Shaping a nanobody against a Lawsonella HTH cro/C1-type domain-containing protein

An aspartate stood out from a helix of our target, an HTH cro/C1-type domain-containing protein from Lawsonella, beside a hydrophobic patch and an exposed strand edge. All structures and binding effects here were model predictions, and experiments might show otherwise.

The target sequence: MNINAEFRALKQLSGLTSQHIADKFDVGLRTAQRYETEYTPRSEIMEYLRSIVEDDTQYVEEVLDGIEADIHEANEQLGEVRNPGAVRLLRYLNSHYYYQANGVEAIPYERYTARLGRIISALILDGYEIEYEYYTTEEG

The starting nanobody, numbered sequentially rather than by an antibody scheme: QVQLQESGGGLVQAGGSLRLSCAASGSIFIINFMGWYRQAPGKQREFVAISIPRDTNYAGSVKGRFTISRDNAKNTVYLQMNSLEPEDTAVYYCNVFFLAQHYWGQGTQVTVSA

The predicted pose of the binder on its target:
Amino acid sequence: MNINAEFRALKQLSGLTSQHIADKFDVGLRTAQRYETEYTPRSEIMEYLRSIVEDDTQYVEEVLDGIEADIHEANEQLGEVRNPGAVRLLRYLNSHYYYQANGVEAIPYERYTARLGRIISALILDGYEIEYEYYTTEEG
Amino acid sequence: QVQLQESGGGLVQAGGSLRLSCAASGSIFIINFMGWYRQAPGKQREFVAISIPRDTNYAGSVKGRFTISRDNAKNTVYLQMNSLEPEDTAVYYCNVFFLAQHYWGQGTQVTVSA
């Protein structure tokens, strides 16, 4: 097993940046970047990334289960079983709008977008049509 | 984690119109099922209308008079109520299905006088 390849895979899957890791573990940015290739990542950094990916995987599964439950409940309201056709998915235009809406204590924007990408991928594989929209905060 | 704010209720004479609004806030990135219920004095809460991705549905008693619509960018659902009758008098509740949970607003009073 190659620990640097695992670090790169976990970083990619979590969406977390080298800068985030550098800041969180008080290492230099160059050091954090080199964990992908040549420096051995500290065990606490690997444990952190593994836990993030595990938590995000569970979150994705819970969201997918919730969407199916929502569709079932809506079909009960309709009094018939329908293919819902589409799922509407709201996105932020950029990190500025993300933090404005969710606060500076929210998970990193890059992690949020990576996790959302996993949800989108699963919905596509399950045959859902997806309708995308950007959040707006302005009165029209 | 989802908060709903209804508005637009009030007193109106029979034959009049009102428009209800419900804005959803919180960490909501998928909301596809929003609707309205109402509860008249001494009665159980009843279904009024629901908006789903490609369709709407209405209780038979309001079909043709009420129209549900939504602004997805604002996570807001509307209920346009026309040709109001005294029997429409109720507290109207916004309902959102989000990730296997129902969220309810505080309710807004609609009173239709003869």
């Amino acid at each position: 097993m190659n620990i640097n390849a695992e670090f790169r895979a976990l970083k990619q899957l979590s969406g977390l940046t080298s800068q985030h890791i550098a800041d969180k573990f008080d290492v230099g940015l160059r050091t954090a970047q080199r964990y992908e290739t040549e420096y051995t990542p500290r065990s606490e950094i690997m444990e952190y990334l593994r836990s993030i990916v595990e938590d995000d995987t569970q979150y994705v599964e819970e969201v997918l289960d919730g969407i199916e439950a929502d569709i079932h409940e809506a079909n009960e309201q309709l009094g018939e079983v329908r293919n819902p056709g589409a799922v509407r998915l709201l996105r932020y235009l950029n990190s500025h709008y993300y933090y404005q809406a969710n606060g500076v204590e929210a998970i990193p924007y890059e992690r949020y977008t990576a996790r959302l990408g996993r949800i989108i991928s699963a919905l596509i594989l399950d045959g859902y049509e997806i309708e995308y929209e950007y959040y707006t905060t302005e009165e029209g | 984690q989802v908060q709903l704010q209804e508005s637009g209720g009030g007193l109106v004479q029979a034959g009049g119109s009102l428009r209800l609004s419900c804005a959803a806030s919180g960490s909501i990135f998928i909301i596809n099922f929003m609707g309205w219920y109402r509860q008249a004095p001494g009665k159980q809460r009843e279904f009024v209308a629901i908006s789903i991705p490609r369709d709407t549905n209405y209780a038979g008693s309001v079909k043709g008079r009420f129209t549900i619509s939504r602004d997805n960018a604002k996570n807001t659902v509307y209920l346009q109520m026309n040709s109001l009758e005294p029997e429409d008098t109720a507290v109207y509740y916004c309902n959102v299905f989000f990730l296997a949970q129902h969220y309810w607003g505080q309710g807004t009073q609609v009173t239709v006088s003869a």

That aspartate, target Asp70, initially hydrogen-bonded to the binder's CDR3 backbone. CDR1 covered the patch and strand, while CDR2 lay near target Leu78.

Carrying Phe33Leu, Ile52Val and Asn57Lys, the first mutant was predicted to attach more firmly. In CDR1, Leu33 traded target Asp70 and Ile71 for Glu73 and Gln77, and in CDR2, position 52 moved from target Leu78 to Ala74. Lys57 kept asparagine's contact with target Leu78 and added hydrogen bonds to the Gln77 and Leu78 backbone, plausibly through its longer reach. No swap could be credited alone, and all three entered the parent sequence, the best design so far.

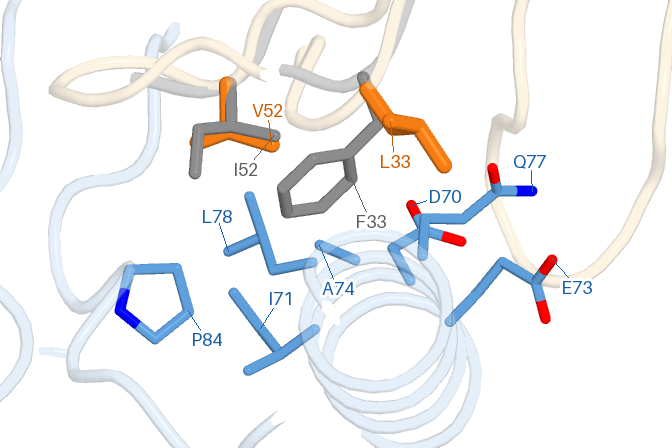
Phe33Leu and Ile52Val near target Glu73, Ala74 and Leu78, with old side chains gray, new ones orange and target residues blue. Dashes in these pictures mark polar contacts in a single prediction; only those that persist from model to model count as bonds in the text.

With the parent sequence as the baseline, Pro53Asp and Phe97Tyr raised predicted affinity. Proline had rested against target Ala86, whereas Asp53 formed a salt bridge with target Arg88, a possible source of the gain. In CDR3, Tyr97 kept the ring contact with target Asp70 and Glu73. The binder shifted, and the backbone bond to target Leu90 passed from its Phe29 to its Ile28. Both swaps were kept.

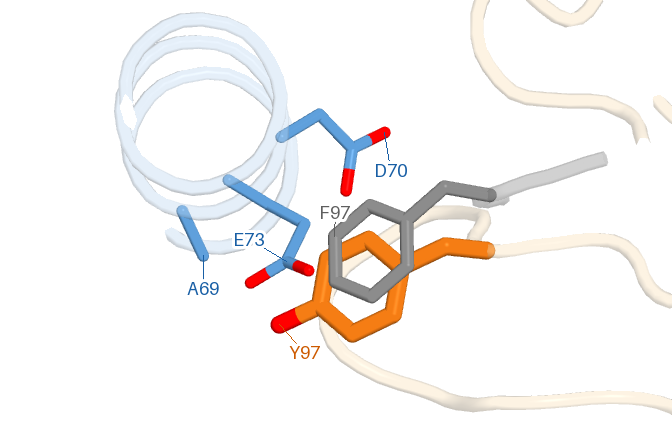
Phe97Tyr beside target Ala69, Asp70 and Glu73.

If tested, Ile30Tyr with Leu33Arg was expected to come out behind the parent sequence. Tyr30 hydrogen-bonded to target Asp70, and Arg33 replaced leucine's packing with a salt bridge to target Glu73. But the backbone pairing with target Arg88 and Leu90 slipped by one binder residue, which may have outweighed those polar gains.

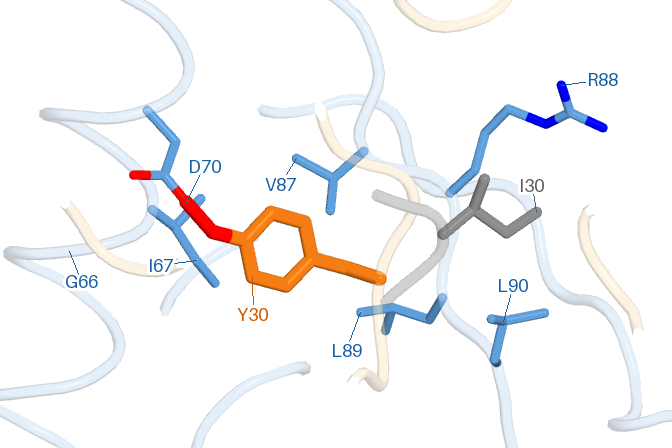
Ile30Tyr among target Ile67, Asp70, Arg88 and Leu89.

Introduced into the parent sequence, Phe29Ile and Phe98Tyr produced a loss in modelled binding. Phe29 had reached across target Val63, Ile67, Val87, Leu89 and their neighbours; the smaller isoleucine packed only against Leu89. Either ring at binder position 98 merely grazed target Asp70, so lost hydrophobic packing seemed the likelier cause.

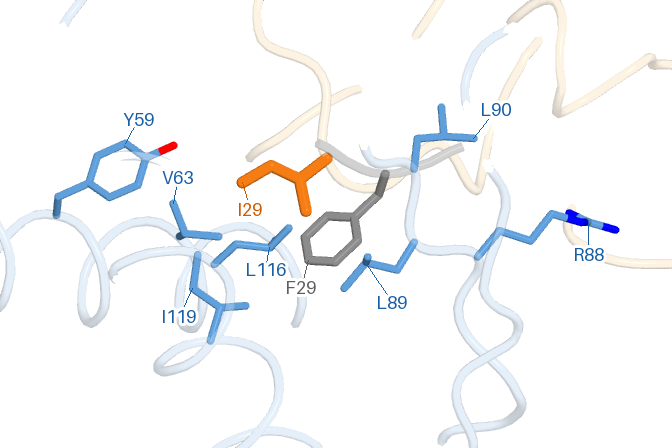
Phe29Ile near target Val63, Leu89 and Leu90.

With Ser27Gly, Ile30Met and Tyr97Pro, the binder was predicted to hold far less firmly. Gly27 lost a hydrogen bond to target Tyr135, Met30 left the target Arg88 backbone for the hydrophobic patch, and Pro97 gave up target Asp70. The pose moved, perhaps because glycine loosens a backbone while proline constrains it.

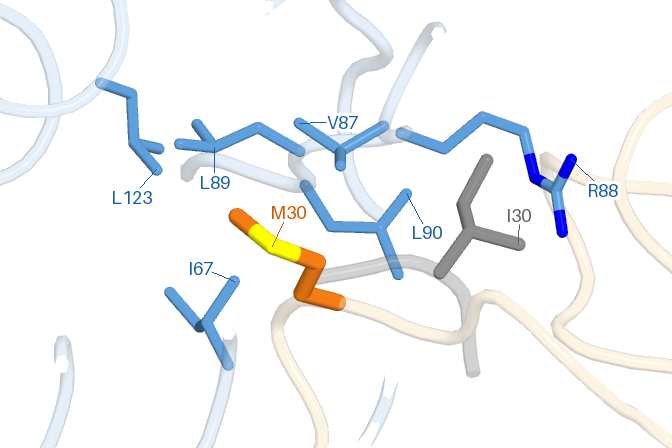
Ile30Met beside target Ile67, Val87, Arg88 and Leu89.

Against the parent sequence, Ile28Phe, Phe29Trp and Ala100Ser sharply lowered computed affinity. Phe28 exchanged target Val63 for Tyr59 and Leu116, while Ser100 preserved the backbone bond to target Asp70. Trp29, although larger, lost target Val87, Arg88 and Leu123, suggesting that the patch needed a particular shape more than bulk.

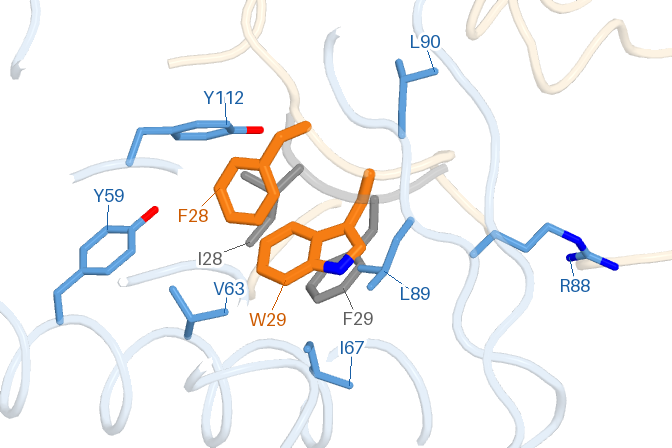
Phe29Trp and Ile28Phe among target Tyr59, Val63, Leu89 and Tyr112.

Put to a test, Phe98Glu with His102Asp was expected to finish ahead of the parent sequence. The contacts did not explain this. Glu98 put a negative charge near target Asp70, which phenylalanine had only brushed, and binder position 102 had no stable partner before or after. Both CDR3 swaps were carried forward.

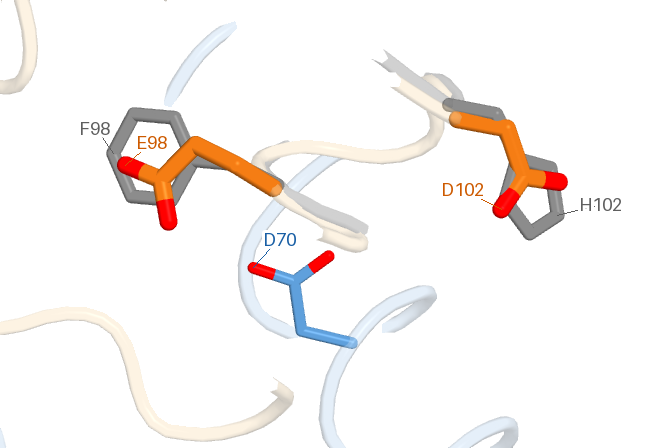
Phe98Glu and His102Asp with target Asp70.

Placed in this parent sequence, Leu33Pro and Val52Leu produced a large loss in predicted binding. Leu33 had lain against target Asp70, Glu73 and Ala74, and Val52 against target Ala74 and Leu78. The mutant could not be placed reliably, so distortion of the binder's backbone by proline remained a guess.

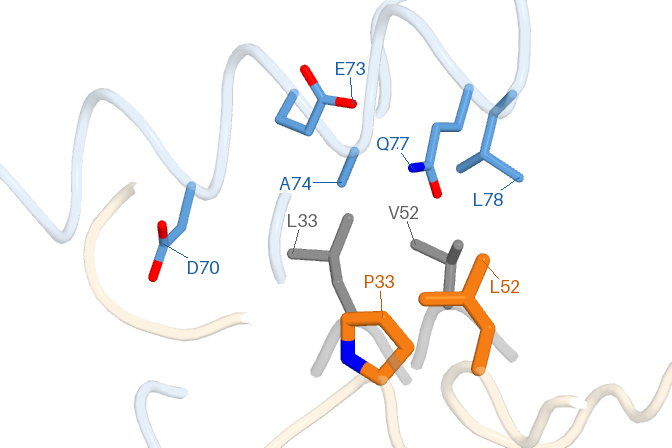
Val52Leu and Leu33Pro with target Glu73, Ala74 and Leu78.

Bearing Ile28Val, Phe29Ser and Leu33Thr, the nanobody was modelled as attaching much less firmly. Val28 lost the backbone bond to target Leu90, small polar Ser29 abandoned the hydrophobic patch, and Thr33 only skimmed the helix. Shrinking all three apparently left CDR1 little to grip with.

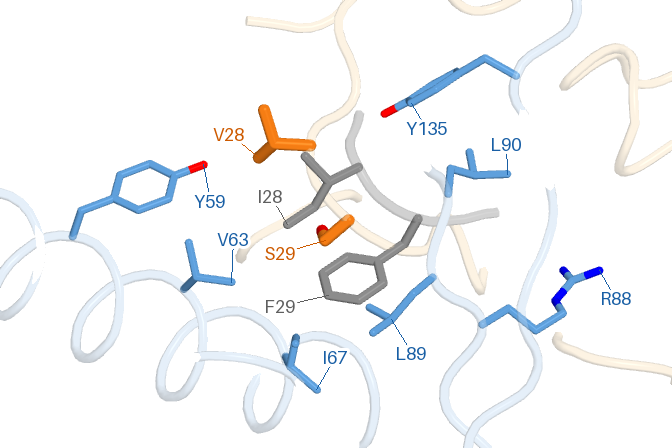
Phe29Ser and Ile28Val near target Val63, Leu90 and Tyr135.

Relative to the parent sequence, Ser27Met, Asp55Gln and Ala100Tyr greatly reduced predicted affinity. Met27 gained a backbone bond to target Tyr135, but neutral Gln55 lost the salt bridge to target Arg82. Bulky Tyr100 lay against target Asp65, Gly66 and Ala69, without alanine's backbone bond to Asp70. The binder shifted, perhaps because two polar anchors had gone.

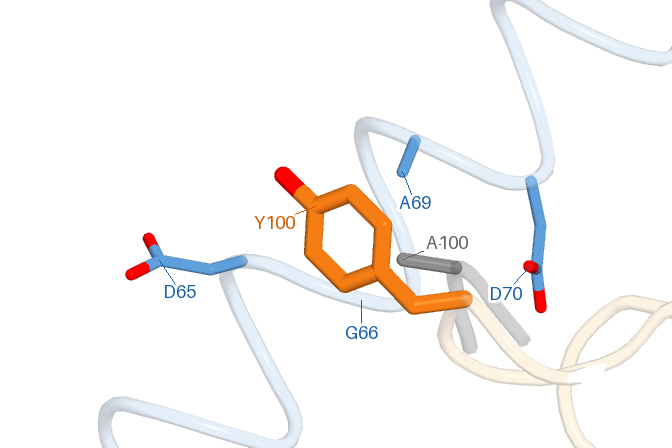
Ala100Tyr beside target Asp65, Gly66, Ala69 and Asp70.

If tested, Ile50Asn with Leu99Tyr was expected to fall far behind the parent sequence. Asn50 turned packing against target Gln77 into a hydrogen bond. Tyr99 retained target Val63 and the backbone bond to Asp70 but lost Gly66 and Ile67, suggesting that leucine nestled better against this helix than a flat ring.

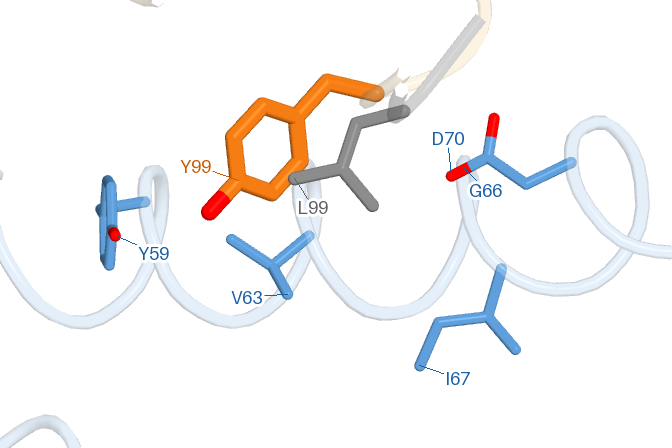
Leu99Tyr near target Val63, Gly66, Ile67 and Asp70.

Added to the parent sequence, Phe29Ile, Ile30Met and Ala100Ser brought a steep loss in computed binding. Met30 and Ser100 preserved their backbone bonds to target Arg88 and Asp70, respectively. Ile29 again reached only target Leu89, which pointed toward the missing phenyl ring.

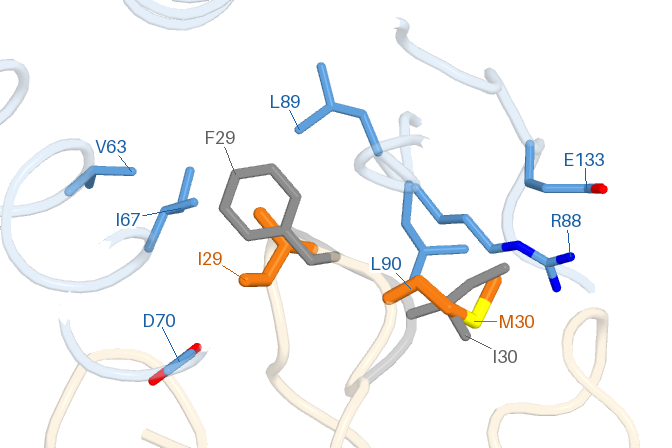
Phe29Ile and Ile30Met among target Val63, Arg88, Leu89 and Glu133.

Carrying Leu33Phe, Lys57Asn and Glu98Gln, the binder was predicted to attach far less firmly. Phe33 added contact with target Gln77, and Gln98 removed the like charge near target Asp70, both seemingly harmless. The shorter Asn57, however, lost lysine's bonds to the target's Gln77 and Leu78 backbone, a plausible cost.

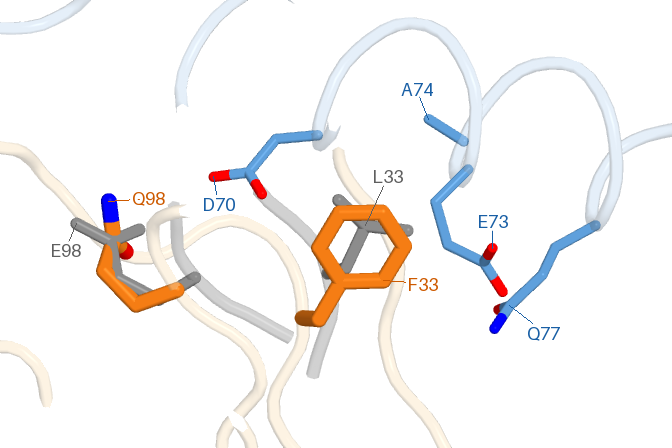
Leu33Phe and Glu98Gln beside target Asp70, Glu73, Ala74 and Gln77.

With the parent sequence as the baseline, Phe29Gly, Leu33Arg and Tyr97Phe lowered expected affinity severely. No trustworthy pose emerged. Phe97 kept a ring where tyrosine had met target Asp70 and Glu73, so I suspected the more drastic swaps: glycine removed the side chain that had covered the patch, and arginine put a long, charged one where leucine had met the helix.

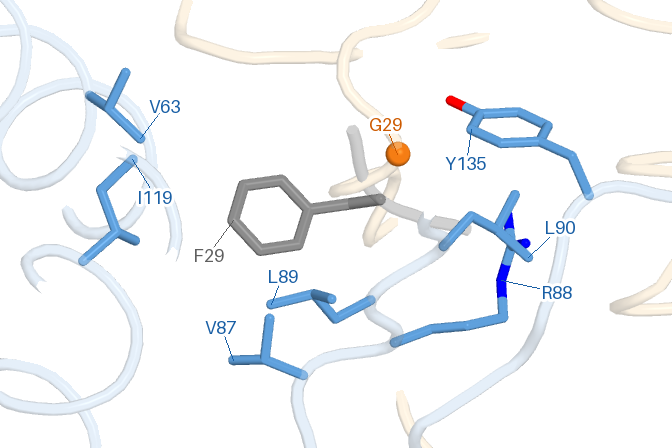
Phe29Gly with target Val63, Val87 and Leu89.

In a test, Leu33Tyr with Glu98Arg was expected to trail the parent sequence by a wide margin. Tyrosine enlarged a side chain facing target Ala74, and arginine reversed the charge near target Asp70. That reversal looked attractive on paper, but the complex was too uncertain to reveal new contacts.

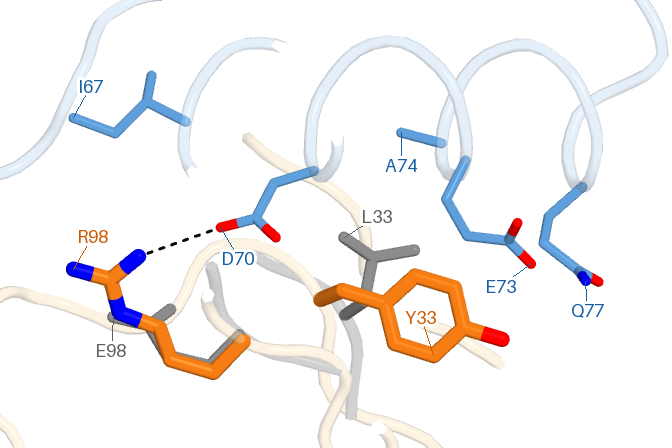
Leu33Tyr and Glu98Arg with target Asp70, Glu73 and Ala74.

The best design therefore combined Phe33Leu, Ile52Val, Pro53Asp, Asn57Lys, Phe97Tyr, Phe98Glu and His102Asp. It was predicted to bind far better than the start, with moderate confidence in its interface.

Its sequence: QVQLQESGGGLVQAGGSLRLSCAASGSIFIINLMGWYRQAPGKQREFVAISVDRDTKYAGSVKGRFTISRDNAKNTVYLQMNSLEPEDTAVYYCNVYELAQDYWGQGTQVTVSA

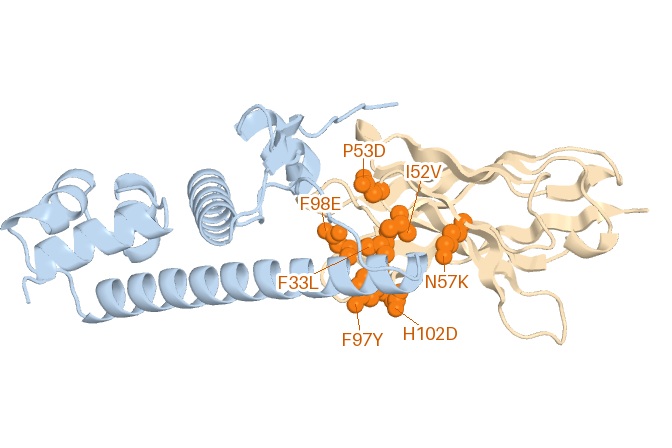
The whole final complex, with the target pale blue, the binder pale orange and side chains differing from the start as orange spheres.

So what did this target want? Swaps always came in groups, which made each positional preference an inference. In CDR1, the predictions favored backbone pairing from binder positions 28 and 30 to target Leu90 and Arg88, phenylalanine at 29 on the hydrophobic patch, and a medium-sized leucine at 33 against the helix. In CDR2, they favored aliphatic residues at 50 and 52, an acid at 55 for target Arg82, and lysine at 57 reaching the target backbone. In CDR3, they favored a ring at 97, with leucine at 99 and alanine at 100 offering their backbone to target Asp70, plus an unexplained acidic pair at 98 and 102. They argued against resizing the binder's Phe29 or Leu33, putting proline at 33 or 97, crowding 99 or 100 with tyrosine, and assuming that an opposite charge must help.